Shaping a nanobody interface against PaaD

The starting design is a nanobody that sits against a group of strands and neighbouring loops near the N-terminus of its target, the phenylacetic acid degradation protein PaaD.

Target: MQAVSTGAPDHFAKLLGVEPLLSSFERSVCRLSISEQHRNALGGIHGGLIFSLADIAFAAACNAGAAVYIGLQAEVRYMSKAEGDVLTATATLMGASRKIAHYQVLVTDSRDTRIALFSGSAYRLSE

Starting nanobody: EVQLVESGGGLVQPGGSLTLSCAASGSGFRINSMAWYRQAPGKKRELVAGIFSSGSPDYMDSVKGRFTISRDNAKNSVYLQMNSLRAEDTAVYYCAALVLSGGVYKDYWGQGTLVTVSS

In silico complex, binder last:
């Protein structure tokens, strides 16, 4: 189950068509099938979509347990053009202290091309 | 309320095969994704294979080509076909499901089934 701070659904993930796999604090995986609504004016996959998919996977990981986290910092490096029709974001915990957890999210396409690398830090609000 | 029941664990020789099954039961739920996790003694629980509601699978690297995850949405069931088993595959295997209920995702876990790979 993806944990949310208020029990509310992730309306933005639903809007984008993001499909979650089960998550833990250590790892999450999210996928989406690319559609025309995800494309920029040049016909390529919108960078904002790639960022958003990675951010959703990051949030799914850090909020998988009882503690609630909000994003403190996020950045993305776009590495390659997506050629496949499915994007996958895999978030992995890199390290944590009591108040801050750090993640790396790798975005790949259906051909295993490394599309983007996302780094994010999450701040723990409360239990 | 959703309940997950695993079956199919047991003792098997290296190189052998097993099929794990997991059925979800209950009312008022919609299953999104399902997965198999495992936990060996002294190690953290790890994702072995997951399957999205679309039917798209995801595997950890060490089981790719040896394990196949599949699902039967009509029966709310997930299966793990495990081939070419190795000693390092010895673990308790847990079925897990991500369930959408009342607009909120919640994960449910089975009790686990022991797989032992030993000569």
């Amino acid at each position: 189950m993806q944990a949310v701070s208020t029990g509310a659904p992730d309306h933005f993930a639903k809007l984008l068509g993001v499909e979650p796999l089960l998550s833990s604090f250590e790892r999450s995986v999210c996928r989406l099938s690319i559609s025309e609504q995800h494309r920029n004016a040049l016909g390529g996959i919108h960078g904002g979509l790639i960022f958003s998919l990675a951010d959703i996977a990051f949030a799914a990981a850090c909020n998988a347990g009882a503690a609630v986290y909000i994003g403190l910092q996020a950045e993305v490096r776009y590495m390659s053009k997506a050629e496949g029709d499915v994007l996958t974001a895999t978030a992995t915990l890199m390290g944590a202290s009591r108040k801050i957890a750090h993640y790396q999210v790798l975005v790949t396409d259906s051909r295993d091309t490394r599309i983007a690398l996302f780094s994010g830090s999450a701040y723990r609000l409360s239990e | 309320e959703v309940q997950l029941v695993e079956s199919g664990g047991g003792l098997v020789q290296p190189g052998g095969s097993l099929t794990l099954s997991c059925a979800a039961s209950g009312s008022g739920f919609r299953i999104n994704s399902m997965a198999w996790y495992r936990q060996a003694p002294g190690k953290k629980r790890e994702l072995v294979a997951g399957i999205f509601s679309s039917g798209s699978p995801d595997y950890m690297d060490s089981v790719k080509g040896r394990f196949t995850i599949s699902r039967d949405n009509a029966k709310n069931s997930v299966y793990l076909q495990m081939n070419s088993l190795r000693a390092e595959d010895t673990a308790v295997y847990y079925c897990a499901a991500l369930v959408l209920s009342g607009g909120v995702y919640k994960d449910y876990w089975g009790q686990g089934t022991l797989v032992t790979v030993s000569s």

Numbering is sequential along each chain and follows no antibody scheme. The site centres on target P20, L21 and L22, a hydrophobic stretch surrounded by binder S33 and A35 (CDR1), Y37 (framework), F52 (CDR2), and L98, Y105 and D107 (CDR3). Alongside it, CDR2 residues S53, S56 and D58 meet the target's charged E19, R31 and R27, respectively.

All structures and outcomes here are computed, not measured at the bench. Each variant is built on and compared with the template, the best design so far, and every change is in the binder.

1. S33G+D58E alters a serine that hydrogen-bonds to the target's P20 backbone and an aspartate salt-bridged to target R27; both also touch L21. Swapped into the template, the pair is predicted to impair binding. No reliable pose emerges, and either the missing hydroxyl or the longer acid could be responsible.

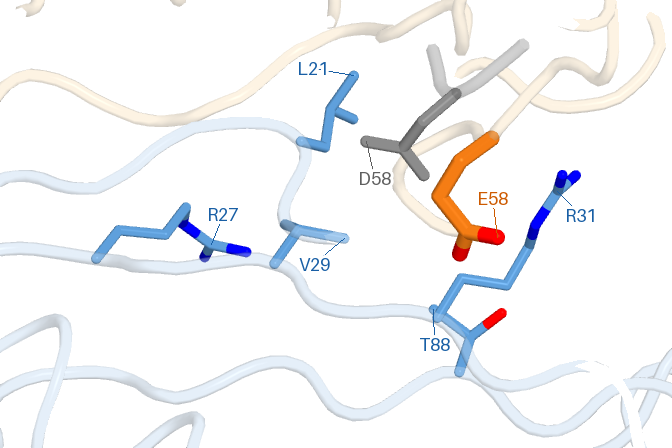
D58E near target L21, R27, V29 and R31, with the old side chain gray, the new one orange and target residues blue. In every panel, a dashed line is a polar contact in that particular model; the text counts only contacts that most of the models share.

2. S56E+K106Y replaces a serine hydrogen-bonded to target R31 and a CDR3 lysine with no lasting target contact. So edited, the nanobody is expected to bind more strongly, and this becomes the template. E56 forms a salt bridge with R31, while Y106 rests on target S5. Charge pairing and added aromatic surface may both help, but this variant cannot separate them.

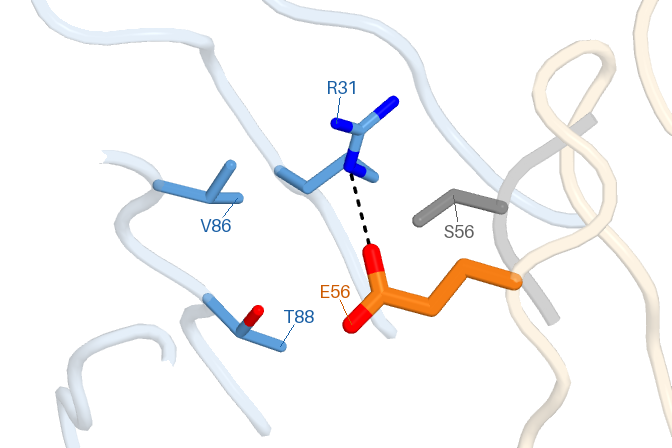
S56E beside target R31, V86 and T88.

3. S33V puts valine in place of the CDR1 serine that contacts target P20 and L21. The predicted consequence is greatly weakened binding, so the template stands. The variant cannot be placed with confidence. Valine lacks the hydroxyl, and its branched side chain probably crowds the target backbone.

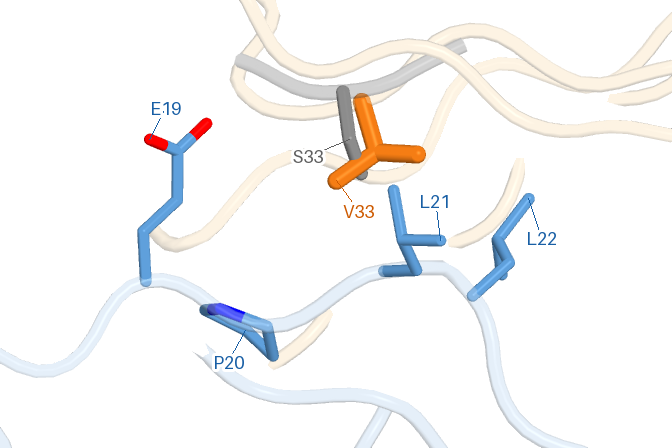
S33V, laid onto the earlier design's pose, with target E19, P20, L21 and L22.

4. Y105A trims the CDR3 tyrosine lying against target P20. My read of the prediction is probably a large loss in affinity, and Y105 stays. There is no dependable pose to inspect, but aromatic rings stack well on proline, and a methyl group presumably covers too little of it.

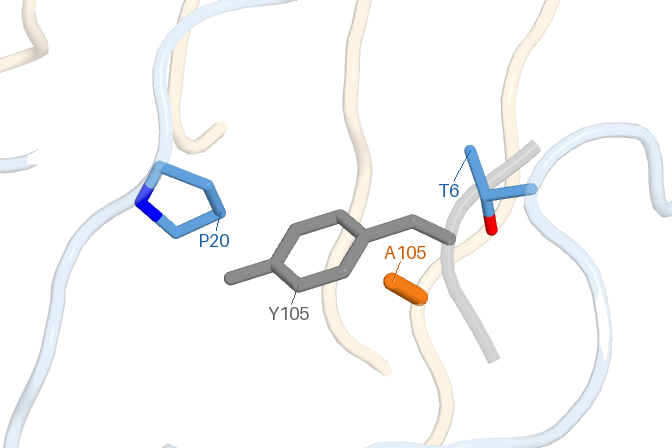
Y105A with target T6 and P20.

5. F52N exchanges the CDR2 ring spanning target E19, L21, V29 and R31 for a small amide. For modelled binding, this is strongly detrimental, and F52 is retained. The pose is unresolved; asparagine likely cannot replace a broad nonpolar face lying across the strands.

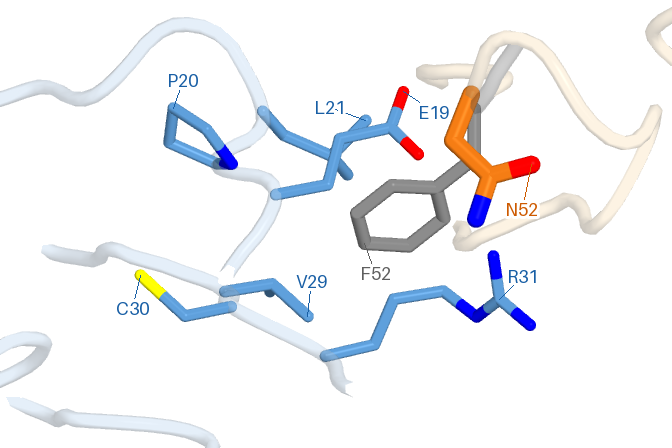
F52N, laid onto the earlier design's pose, with target E19 to L21 and V29 to R31.

6. E56N changes the CDR2 glutamate paired with target R31. Introduced into the template, it impairs predicted binding and is dropped. No trustworthy pose results, but a shorter, neutral side chain cannot keep the salt bridge, which plausibly accounts for the loss.

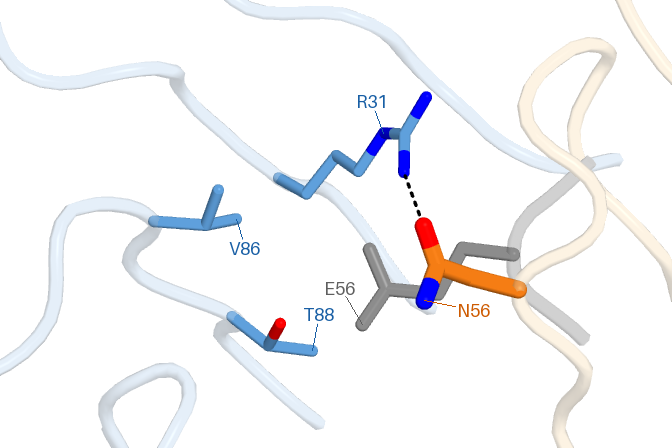
E56N beside target R31, V86 and T88.

7. S53H+Y106S replaces a CDR2 serine that hydrogen-bonds to target E19 through both backbone and side chain, and the tyrosine on target S5. With these changes, the nanobody is expected to bind less strongly, so neither is kept. H53 only grazes E19, and S106 scarcely reaches S5. Either substitution could carry the cost.

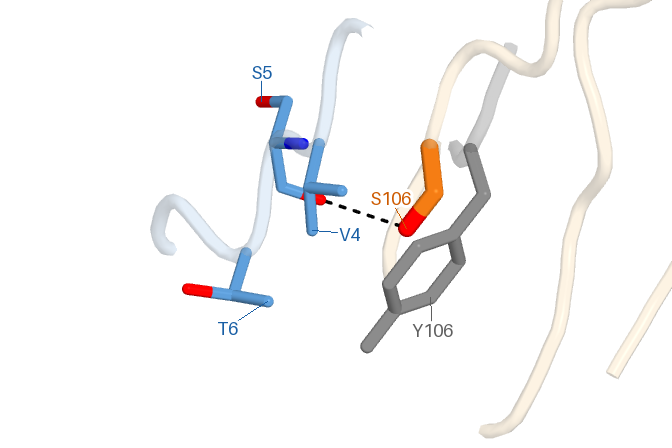
Y106S with target V4, S5 and T6.

8. S53F changes that same serine, hydrogen-bonded to target E19, on its own. The computed consequence is strengthened binding, and this is the new template. F53 merely brushes E19; elsewhere, binder Y108 gains contact with target V4, and binder D58 loses contact with target L21. The local contacts do not explain the gain, though they suggest the serine's hydrogen bonds are dispensable.

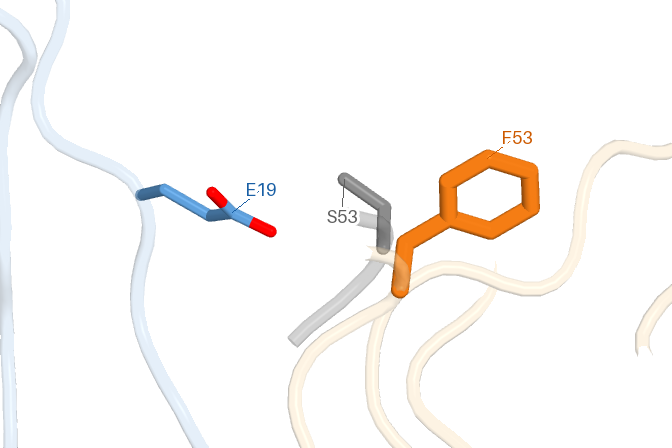
S53F next to target E19.

9. Y106G removes the CDR3 ring, which in this template lies on target V4. I read the prediction as a probable steep drop in affinity, leaving the template as it is. No convincing pose is found. Glycine offers no side chain to pack against the target's N-terminal segment and may also loosen the loop.

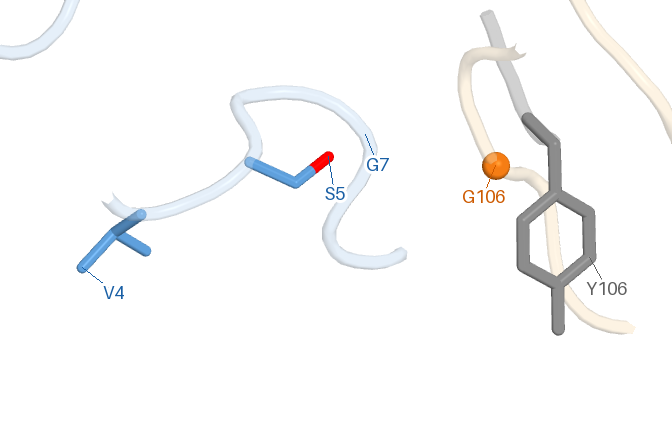
Y106G with target V4, S5 and G7.

10. S33T+D58E alters the serine, now touching target L21 and hydrogen-bonded to the L22 backbone, and the aspartate that pairs with target R27 and touches V29. For predicted binding, the combination is severely detrimental and is discarded. The pose is again uncertain. Threonine keeps a hydroxyl but branches like valine, so I suspect crowding, although E58 may contribute.

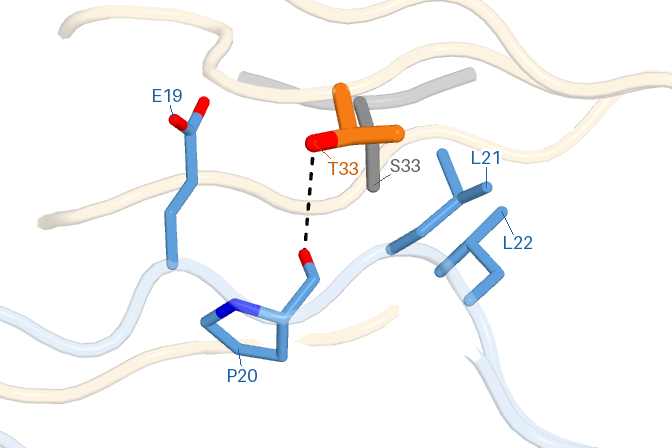
S33T with target E19, P20, L21 and L22.

11. D58Y puts tyrosine where the CDR2 aspartate meets target R27 and V29. In the template, this change greatly boosts predicted binding and is carried forward. Y58 lies across target L21 and V29 and hydrogen-bonds to R27, so it seems to suit both the nonpolar patch and its polar rim. The interface also shifts: binder Y37 trades a hydrogen bond to the target's S23 backbone for ones to L22 and S24, binder A35 leaves L22, and binder E56 loses its salt bridge with R31.

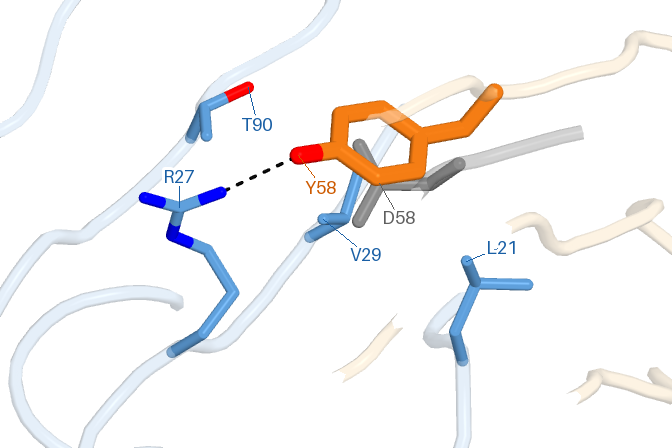
D58Y among target L21, R27, V29 and T90.

12. L98V+G103F changes two CDR3 residues, a leucine covering target P20, L21 and L22 and a glycine skimming target P9. Edited this way, the nanobody is predicted to bind less strongly, and the template holds. V98 reaches only L22, while F103 makes just glancing contact with target P9 and K14. Binder F52, S54 and D107 lose contacts with target C30, E19 and V4, respectively. Reduced coverage by valine is a plausible cause, but it is not isolated.

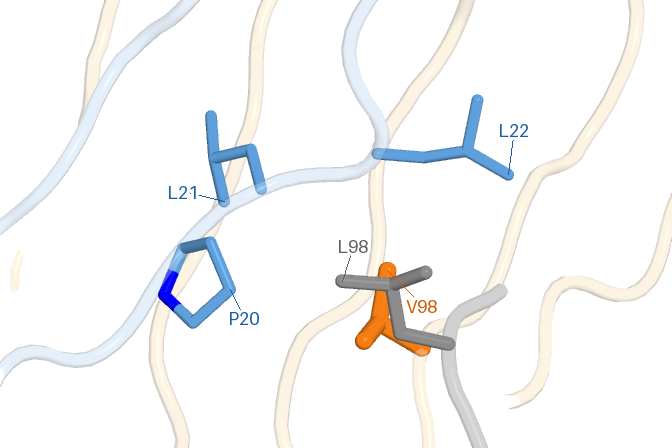
L98V against target P20, L21 and L22.

13. L98M+Y106W replaces that leucine on target P20 to L22 and the tyrosine now resting on target A3 and S5. The modelled consequence is weakened binding, so the pair is set aside. M98 keeps the leucine's partners, but W106 retains only S5; binder Y105 also leaves target P20, and binder D107 stops packing against V4. Either new shape might displace the rest of CDR3.

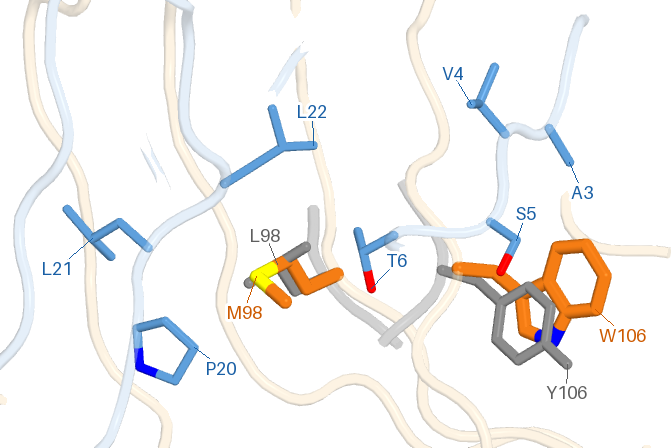
L98M+Y106W with target A3 to T6 and P20 to L22.

14. Y106K restores the original lysine in place of the tyrosine on target A3 and S5. Going by the prediction, this is probably a major loss in affinity, and tyrosine stays. K106 only brushes target V4. Binder S54 gains a backbone hydrogen bond to target E19, but framework Y37 and L47 lose target S24 and R27, respectively. This single reversal shows that Y106 matters in this template, perhaps by steadying the wider pose.

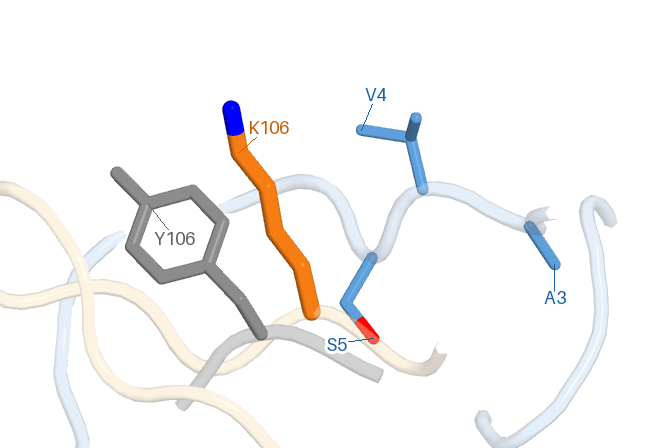
Y106K with target A3, V4 and S5.

15. Y105W enlarges the CDR3 ring on target P20. For computed binding, the change is detrimental and is not adopted. W105 still lies on P20 and adds backbone hydrogen bonds with target T6, so the contacts do not account for the result.

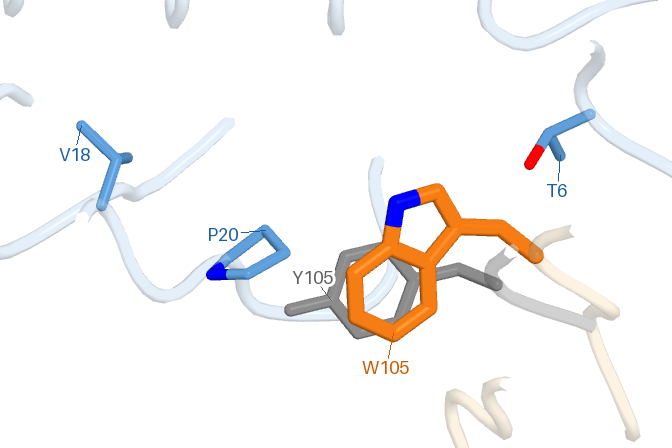
Y105W with target T6, V18 and P20.

The best design overall is variant 11, which carries S53F+S56E+D58Y+K106Y. It has a confidently modelled interface and is predicted to bind far better than the start.

Final nanobody: EVQLVESGGGLVQPGGSLTLSCAASGSGFRINSMAWYRQAPGKKRELVAGIFFSGEPYYMDSVKGRFTISRDNAKNSVYLQMNSLRAEDTAVYYCAALVLSGGVYYDYWGQGTLVTVSS

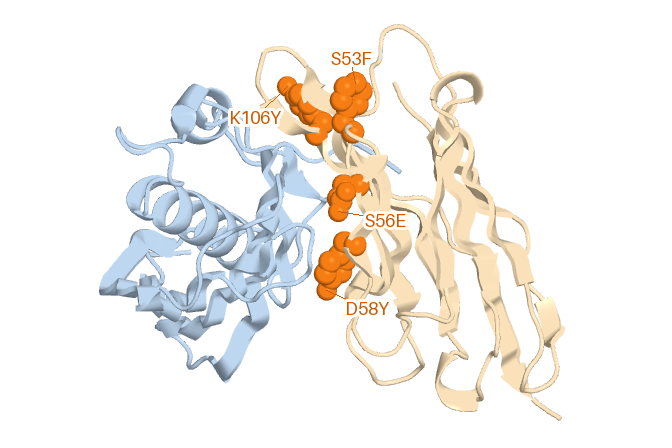
The whole final complex, with the target pale blue, the binder pale orange and side chains that differ from the start as orange spheres.

The predictions favor a binder that closely encloses target P20 to L22 and covers the adjacent V29. That means a broad hydrophobic ring at binder 52, tyrosine at 105 over the proline, and a small serine at 33 to bond with the target backbone. Leucine is the safest choice at 98, although its replacements appear only in pairs. The clearest gain comes from tyrosine at 58, which combines nonpolar packing with a hydrogen bond to target R27.

Around this core, the predictions favor tyrosine at binder 106 against the target's N-terminal segment, phenylalanine over serine at 53, and glutamate over asparagine at 56, though its salt bridge does not persist. They argue against branching at 33, stripping the rings from 52, 105 or 106, and enlarging 105 to tryptophan. Fit appears to matter more here than extra bulk or extra hydrogen bonds.